The target is a DUF1902 domain-containing protein, with the sequence: MSVKNRLDRINPPYIVEVICDTENNETWWVGTCDKLRLATEGQTYEELQQRVWEIAPEMHELQGYGKESDNIRISFIQTESHHEHQRLEM

The starting binder is an antibody Fv, with the sequences: VH: QVQLQQSGPRLVRPSQTLSLTCAISGDSISESYFYWSWIRQSPSRGLEWLGRTFAPKEGWDDYAVSVKSRITVNPDTSRNQFTLQLNSVTPEDTALYYCARQRPFHAYYGNLFDYWGQGTLVTVSS VL: QSALTQPASVSGSPGQSITISCTGTSSDVGNLRGVSWYQQHPDKAPKVLLYEDSKRASGVSSRFSGSKSGNTASLTISGLQAEDQADYHCSSALNLIQVVFGGGTKLTVL

A model of the two together, with the target as the first chain:
Amino acid sequence: MSVKNRLDRINPPYIVEVICDTENNETWWVGTCDKLRLATEGQTYEELQQRVWEIAPEMHELQGYGKESDNIRISFIQTESHHEHQRLEM
Amino acid sequence: QVQLQQSGPRLVRPSQTLSLTCAISGDSISESYFYWSWIRQSPSRGLEWLGRTFAPKEGWDDYAVSVKSRITVNPDTSRNQFTLQLNSVTPEDTALYYCARQRPFHAYYGNLFDYWGQGTLVTVSS
Amino acid sequence: QSALTQPASVSGSPGQSITISCTGTSSDVGNLRGVSWYQQHPDKAPKVLLYEDSKRASGVSSRFSGSKSGNTASLTISGLQAEDQADYHCSSALNLIQVVFGGGTKLTVL
Repeated sequence: MSVKNRLDRINPPYIVEVICDTENNETWWVGTCDKLRLATEGQTYEELQQRVWEIAPEMHELQGYGKESDNIRISFIQTESHHEHQRLEM
Repeated sequence: QVQLQQSGPRLVRPSQTLSLTCAISGDSISESYFYWSWIRQSPSRGLEWLGRTFAPKEGWDDYAVSVKSRITVNPDTSRNQFTLQLNSVTPEDTALYYCARQRPFHAYYGNLFDYWGQGTLVTVSS
Repeated sequence: QSALTQPASVSGSPGQSITISCTGTSSDVGNLRGVSWYQQHPDKAPKVLLYEDSKRASGVSSRFSGSKSGNTASLTISGLQAEDQADYHCSSALNLIQVVFGGGTKLTVL
């Protein structure tokens, strides 16, 4: 078992699912985390990640899982289909 | 072109449940990544956020601390609408009730309610 | 009692500029989070003007501008017009979930 797998067992990361969404020919990036009940957005993937890091520690405490100062870990996961990937390159 | 159309009774007796519906056109509650909120307005309290639902994720509901024990907000994806239920009402719940679409939460960047229903004046009296 | 304080009323003449303030008043608010502003004409629903302190919503005139310094946000309306006579509401957050509104400001155009 790798060191990363052991960390995931004893200090599992929060999973943030990343989605690229579109309204009125404008695109934005949405991140959701089920365990934290977190949803937020950004105009770029980088901005989305920044906003998730600004939010998640406070949500961690608000949901009762610990303190805002805890060393939480976050994994960002984006799943695309072939057609979704082609749309994003456009 | 997003429109929110409200419906529900205008008179509710004390101790009963206030129920309102907000029908959505021009957007899909189940396929869009927005929160759907209820907000009320009274002369004494001004605008007051009550709660919201996030239909893409089951059970994602958030409520104002002041009403958390009495409120439920539910999506109805088959009818493209969402509802407010407020239990055990008193005359202090008399207000103009609005539904609104809310963009996903922006922590240090605040909240954005970009489309609102027309409002429903609900009077609570015996 | 609102966690955000706005003046109850302001007035100005056509062509003037006016400013409406929104100040955090609860110790739980701390520094004011991102502020949005809503215009509400009589018997109408609120309509968003600004969000994230200073960003204009789609279709909103550049006569509306916003700023924030410390625990006070400001909405400025330049080139005041008769149609600007309305109630103005600010909104922010107490925490990542709880939304709050100011008490509202009635703008009269004389």

The site spans strands and helices of the target. The strands offer hydrophobic residues such as Ile19, Val30 and Ala39 alongside the charged Glu17, Glu23, Arg37 and Glu41. The helical part presents Ile55, Met59 and Leu62 together with Arg51, Glu54 and Glu58.

HC and LC mark the binder's heavy and light chains, each numbered sequentially. Every step mutates the template, meaning the best design so far. All structures and effects on binding come from computation rather than experiment.

## Step 1: HC 101 and LC 52

Does the variant with HC Arg101 to Gln and LC Glu52 to Asn bind more tightly than the starting template?

Result: No, it is predicted to bind about as tightly, and the template stays. The neutral amides give up the salt bridges from HC Arg101 to target Glu23 and from LC Glu52 to target Arg51. Some packing shifts too, but these charge pairs appear to add little net benefit, perhaps because water competes for them.

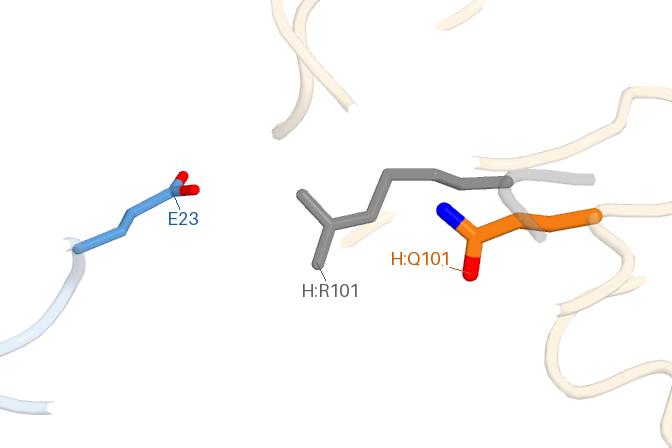
HC Arg101 to Gln is shown with target Glu23, with the old side chain gray, the new one orange and the target blue. Here and below, any dashes link polar atoms that lie close in one sampled model; some don't hold up in repeat predictions, and the text doesn't count them.

## Step 2: HC 61 and LC 96

Do HC Asp61 to Ser and LC Leu96 to Gly leave binding intact?

Result: Yes, and predicted binding improves, so both enter the template. LC Leu96 rests against target Ile55, Glu58 and Met59; glycine trades that packing for a backbone hydrogen bond to target Glu58. HC Ser61 only grazes target Arg37, losing the aspartate's backbone hydrogen bond. Glycine may let its loop approach the helix more comfortably, but neither mutation can be credited alone.

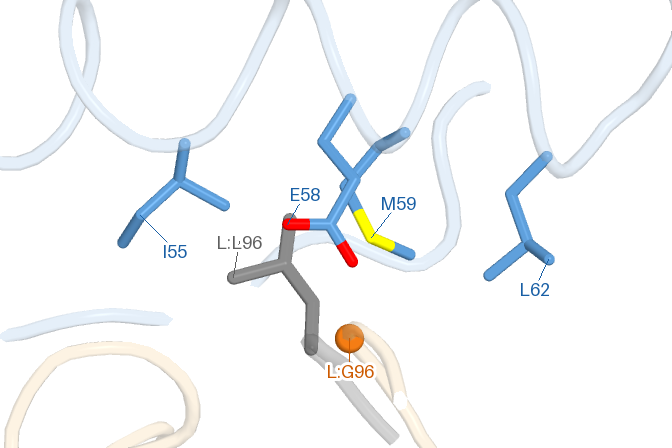
LC Leu96 to Gly is shown with target Ile55, Glu58, Met59 and Leu62.

## Step 3: HC 105 and LC 33

What consequence do HC Phe105 to Tyr and LC Arg33 to Asn have for binding?

Result: Predicted binding becomes much weaker, and the template is kept. In the template, HC Phe105 brushes target Ala39 and Thr40, while LC Arg33 forms a salt bridge with target Glu58. The variant cannot be placed reliably, so the lost charge and the added hydroxyl are only possible causes.

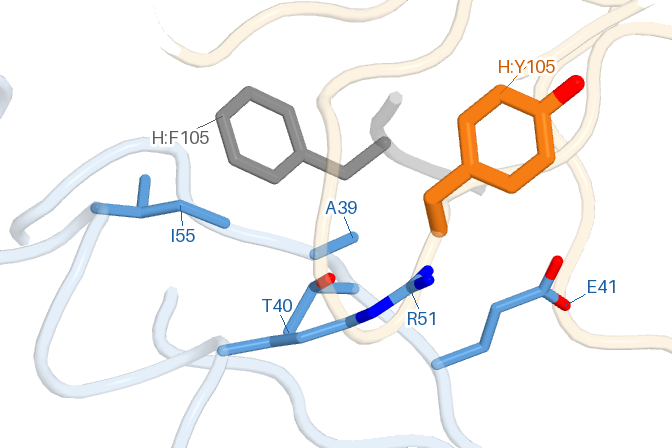
HC Phe105 to Tyr, with the variant laid onto the earlier design's pose, is shown with target Ala39, Thr40, Glu41, Arg51 and Ile55.

## Step 4: HC 103 and HC 105

Do HC Arg103 to Tyr and HC Phe105 to Leu make a better or a worse binder?

Result: A far worse binder by prediction, so neither is retained. Tyrosine cannot replace the salt bridge from HC Arg103 to target Glu41, and the bridges to target Glu23 and Arg51 also disappear. HC Leu105, like the phenylalanine, makes only glancing contact. Losing the arginine's charge is a plausible cause, though this pair does not isolate it.

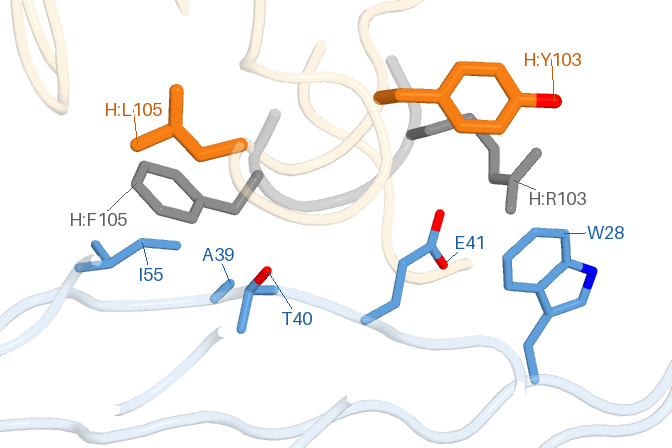
HC Phe105 to Leu and HC Arg103 to Tyr are shown with target Trp28, Ala39, Thr40, Glu41 and Ile55.

## Step 5: HC 61 and LC 33

With HC Ser61 to Glu and LC Arg33 to Gly, in which direction does binding move, if any?

Result: Downward: computed binding deteriorates, and the template stands. HC Glu61 regains a backbone hydrogen bond to target Arg37, and salt bridges form elsewhere to target Asp34 and Arg37. However, LC Gly33 abandons target Glu58, and some packing on target Ala39 and Leu62 goes. These losses seem to outweigh the new polar contacts.

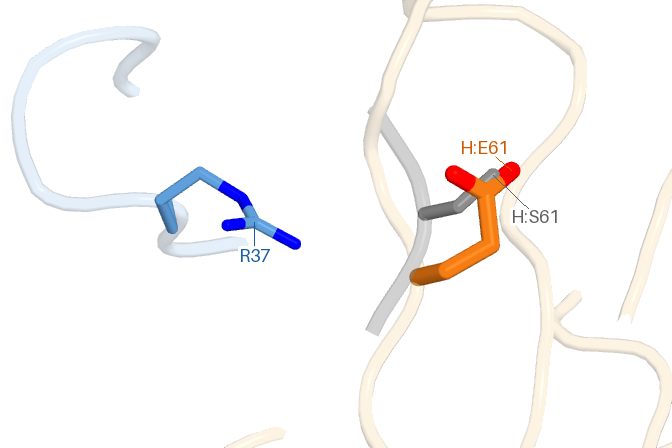
HC Ser61 to Glu is shown with target Arg37.

## Step 6: HC 60 and LC 33

Does the variant with HC Trp60 to Tyr and LC Arg33 to Leu bind more tightly than the template?

Result: No, it is predicted to bind far less tightly and is dropped. The broad indole of HC Trp60, in CDR-H2, lies across target Cys33, Asp34, Arg37, Leu38 and Ala39. Tyrosine offers less surface, and leucine cannot pair with the charge of target Glu58. Either could matter, but the modelled complex is too uncertain to tell.

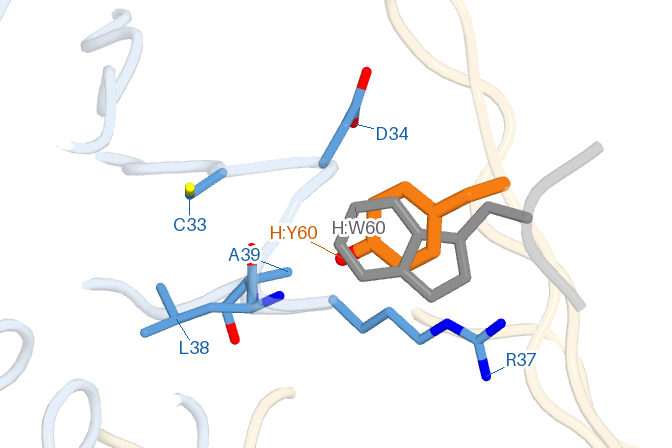
HC Trp60 to Tyr is shown with target Cys33, Asp34, Arg37, Leu38 and Ala39.

## Step 7: HC 105

Does HC Phe105 to Gly leave binding intact?

Result: Yes, and it improves modelled binding, so glycine joins the template. The phenylalanine only skims target Ala39 and Thr40, whereas glycine makes a backbone-to-backbone hydrogen bond with target Ala39. The ring probably contributes little while keeping CDR-H3 from settling against the strand.

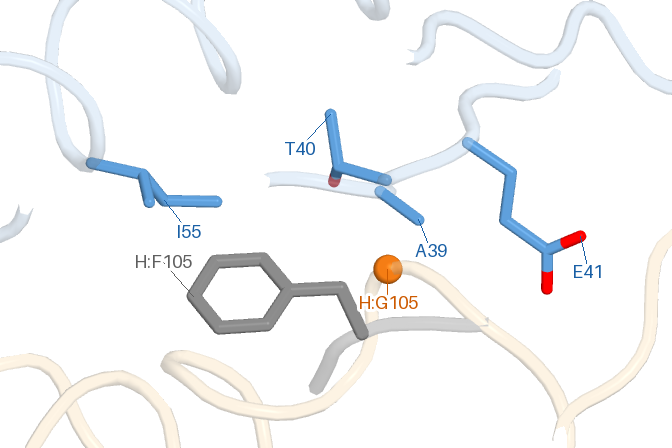
HC Phe105 to Gly is shown with target Ala39, Thr40, Glu41 and Ile55.

## Step 8: HC 61 and HC 106

What do HC Ser61 to Asp and HC His106 to Gln do to binding?

Result: Very little; predicted binding is about the same, and the template remains. HC His106 has no lasting contact in the template, while glutamine hydrogen-bonds to the backbone of target Arg37 and Ala39 and nestles against target Leu38 and Met59. HC Asp61 recovers its backbone bond to target Arg37. The contacts do not explain why these additions bring no gain.

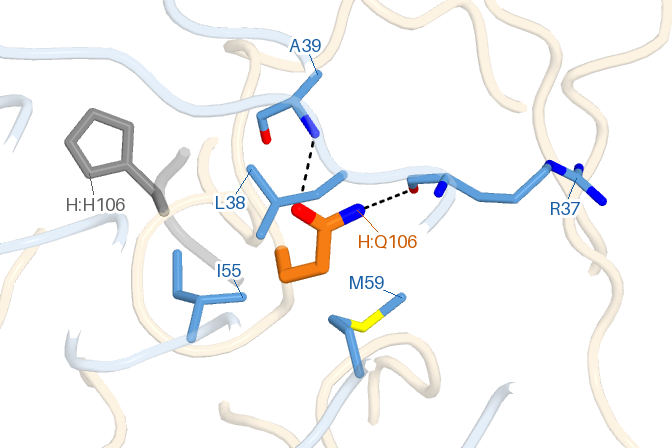
HC His106 to Gln, with the old binder laid onto the new pose, is shown with target Arg37, Leu38, Ala39, Ile55 and Met59.

## Step 9: HC 60 and HC 108

Is the binder better or worse with HC Trp60 to Gln and HC Tyr108 to Arg?

Result: Much worse, as computed, and both are discarded. Of the patch that tryptophan covers, glutamine keeps only target Arg37, and neighbouring HC Gly59 loses its backbone bond to that residue. HC Arg108 hardly reaches target Glu54, whereas tyrosine leans on target Glu54 and Ile55. Lost packing at either place or both probably accounts for the drop.

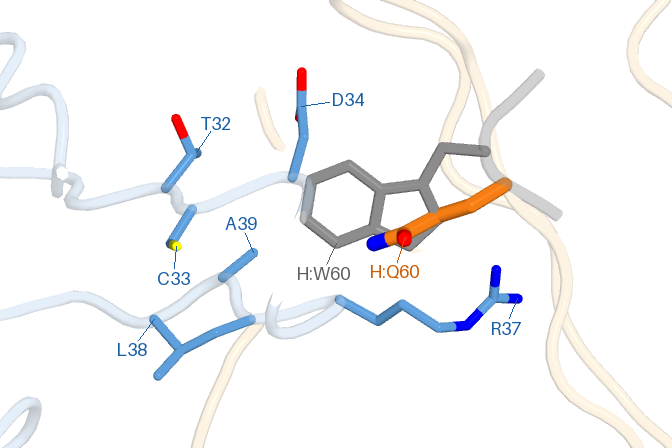
HC Trp60 to Gln is shown with target Thr32, Cys33, Asp34, Arg37, Leu38 and Ala39.

## Step 10: HC 60 and HC 103

Which way, if any, does binding shift with HC Trp60 to Asp and HC Arg103 to His?

Result: Sharply downward in the prediction, so the template is unchanged. No trustworthy arrangement of the complex emerges. On chemical grounds, a small aspartate cannot supply the indole's packing, and the shorter, mostly neutral histidine is a poor substitute in the salt bridge to target Glu41.

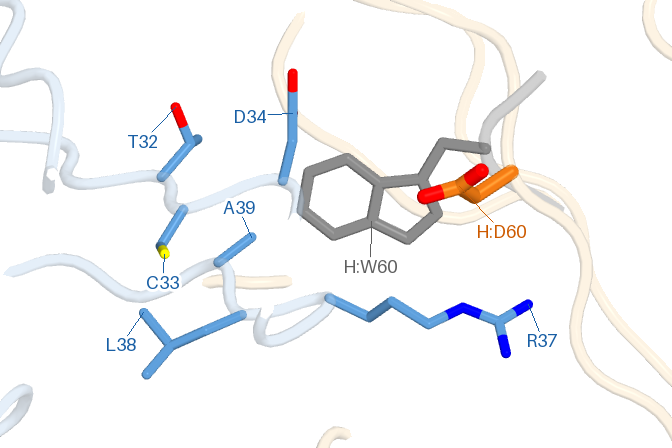
HC Trp60 to Asp is shown with target Thr32, Cys33, Asp34, Arg37, Leu38 and Ala39.

## Step 11: HC 103

Does the HC Arg103 to Gln variant hold the target more tightly than the template does?

Result: No, it is expected to bind far less tightly, and arginine stays. The salt bridge to target Glu41 dwindles to a marginal contact. Glutamine is long and polar but uncharged, so this lone mutation suggests that the position needs arginine's charge and reach. That may also contribute to the losses in steps 4 and 10.

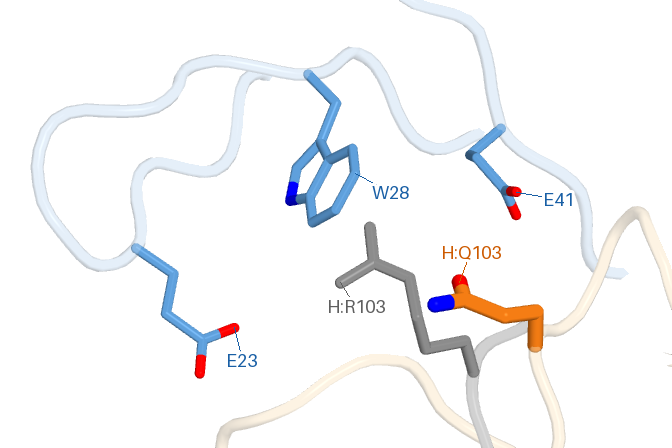
HC Arg103 to Gln is shown with target Glu23, Trp28 and Glu41.

## Step 12: HC 108

Does HC Tyr108 to Leu preserve binding?

Result: Yes, predicted binding is essentially untouched, and the template keeps tyrosine. Leucine sits against target Glu54 and Ile55, just as tyrosine does. Hydrophobic bulk therefore seems sufficient on this part of the helix, without an aromatic ring or a hydroxyl.

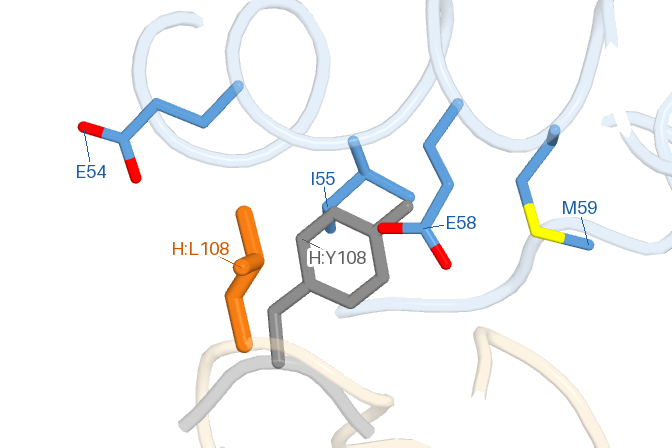
HC Tyr108 to Leu is shown with target Glu54, Ile55, Glu58 and Met59.

## Step 13: HC 106 and LC 93

What effect do HC His106 to Tyr and LC Ala93 to Leu have on binding?

Result: Modelled binding becomes much weaker, and neither is kept. Neither position engages the target steadily before or after, although LC Asn95 loses its packing against target Leu62. The larger side chains might distort the loops, but the contacts leave so large a drop mostly unexplained.

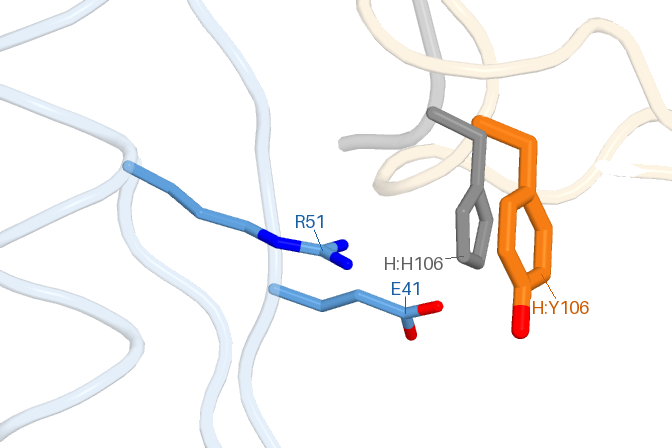
HC His106 to Tyr is shown with target Glu41 and Arg51.

## Step 14: HC 105

Does HC Gly105 to His turn this into a better or a worse binder?

Result: A worse binder is predicted, so glycine remains. Histidine gains a hydrogen bond to target Glu41 but gives up the backbone pairing with target Ala39. As with phenylalanine, a rigid ring here may hinder the main chain's approach to the strand.

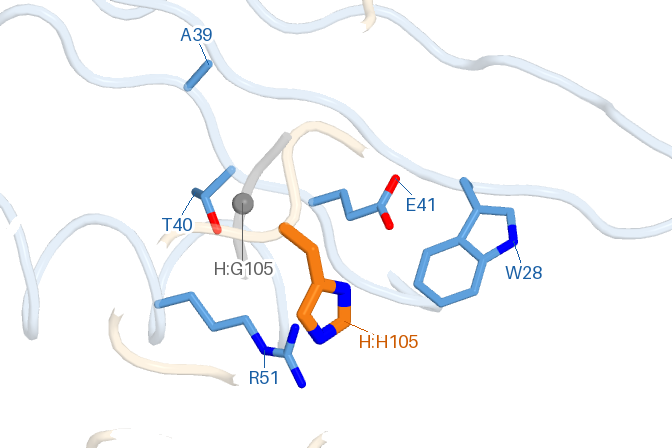
HC Gly105 to His is shown with target Trp28, Ala39, Thr40, Glu41 and Arg51.

## Step 15: HC 58 and HC 106

For HC Glu58 to Ser with HC His106 to Gln, what is the direction of any change in binding?

Result: Upward: predicted binding improves, and both pass into the template. Neither old residue holds a stable contact. HC Ser58 now hydrogen-bonds to target Asp34, and HC Gln106 to the backbone of target Arg37 and Ala39. HC Ser61 takes over from HC Gly59 in bonding to target Arg37, and HC Tyr109 gains packing on target Ile55.

Removing a negative charge near target Asp34 may help. The same glutamine brings no gain with a different partner in step 8, so the credit stays with the pair.

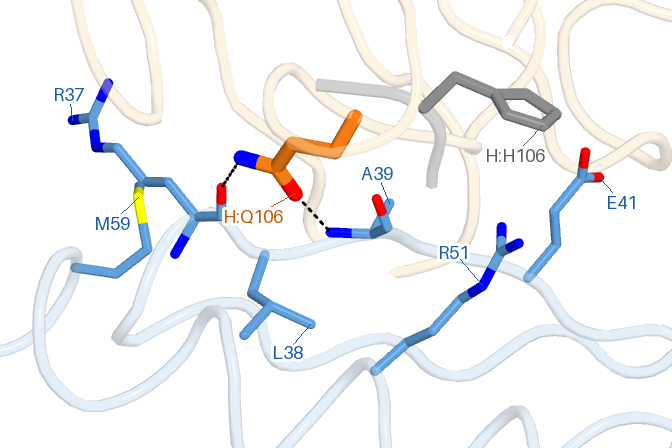
HC His106 to Gln is shown with target Arg37, Leu38, Ala39, Glu41, Arg51 and Met59.

## Step 16: HC 33 and HC 61

Does the variant with HC Tyr33 to Phe and HC Ser61 to Gly bind more tightly than the template?

Result: No, far less tightly by prediction, and it is set aside. Phenylalanine still covers target Ile19 and Val30 but loses target Thr32, while glycine loses the backbone bond to target Arg37. Contacts from HC Phe34 to target Trp28 and from HC Ser58 to target Asp34 also vanish. The missing hydroxyl, a more flexible CDR-H2, or both could be responsible.

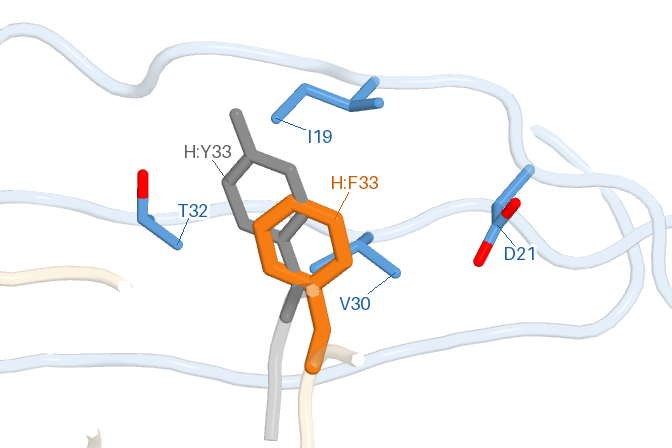
HC Tyr33 to Phe is shown with target Ile19, Asp21, Val30 and Thr32.

## Step 17: HC 105

Does HC Gly105 to Leu leave binding intact?

Result: Yes, computed binding is essentially unchanged, and the template keeps glycine. In this template, glycine only lightly meets target Ala39 and Thr40. Leucine hydrogen-bonds to both through its backbone and rests against target Thr40 and Ile55, without a net gain. Its acceptance suggests that the trouble with rings here lies in shape more than in bulk alone.

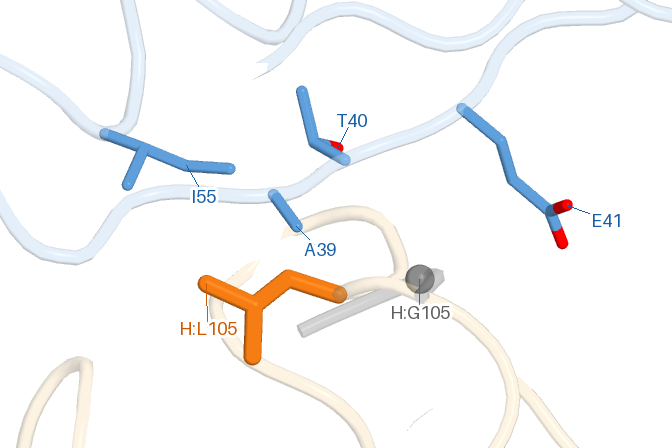
HC Gly105 to Leu is shown with target Ala39, Thr40, Glu41 and Ile55.

## Which design is best overall?

The template from step 15 is best, carrying HC Glu58 to Ser, HC Asp61 to Ser, HC Phe105 to Gly, HC His106 to Gln and LC Leu96 to Gly. It is predicted to bind far better than the starting design, with a confidently modelled interface.

Its sequences are: VH: QVQLQQSGPRLVRPSQTLSLTCAISGDSISESYFYWSWIRQSPSRGLEWLGRTFAPKSGWSDYAVSVKSRITVNPDTSRNQFTLQLNSVTPEDTALYYCARQRPGQAYYGNLFDYWGQGTLVTVSS VL: QSALTQPASVSGSPGQSITISCTGTSSDVGNLRGVSWYQQHPDKAPKVLLYEDSKRASGVSSRFSGSKSGNTASLTISGLQAEDQADYHCSSALNGIQVVFGGGTKLTVL

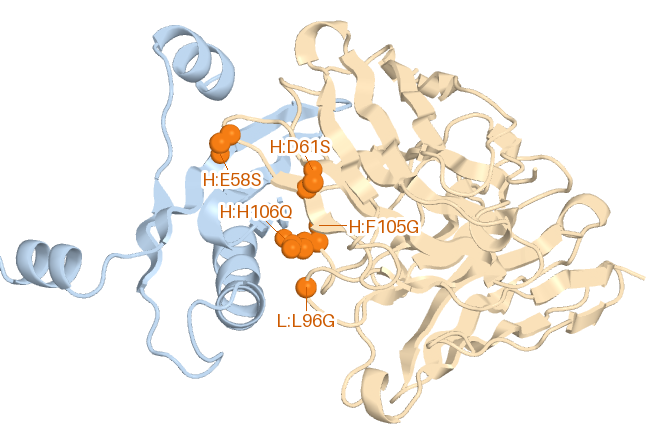
The whole final complex is shown with the target pale blue, the binder pale orange and the side chains that differ from the start as orange spheres.

## What does this target want from a binder?

On the strands, the predictions most clearly favor arginine at HC 103, paired with target Glu41. They also favor a broad tryptophan at HC 60 over target Arg37 to Ala39 and, on the helix, arginine at LC 33 against target Glu58. Every replacement of those two fares worse, though always alongside another mutation. The salt bridges from HC 101 and LC 52 appear dispensable.

The predictions favor glycine or leucine at HC 105, and tyrosine or leucine at HC 108 against target Ile55. Paired mutations give less certain support to serine at HC 58 and HC 61, glycine at LC 96, tyrosine at HC 33, and a glutamine at HC 106 that reaches the target's backbone.

The changes to avoid, by these predictions, are rings at HC 105, loss of the positive charge at HC 103 or LC 33, smaller side chains at HC 60, and added bulk at HC 106 and LC 93 together. Extra contacts alone do not guarantee stronger predicted binding.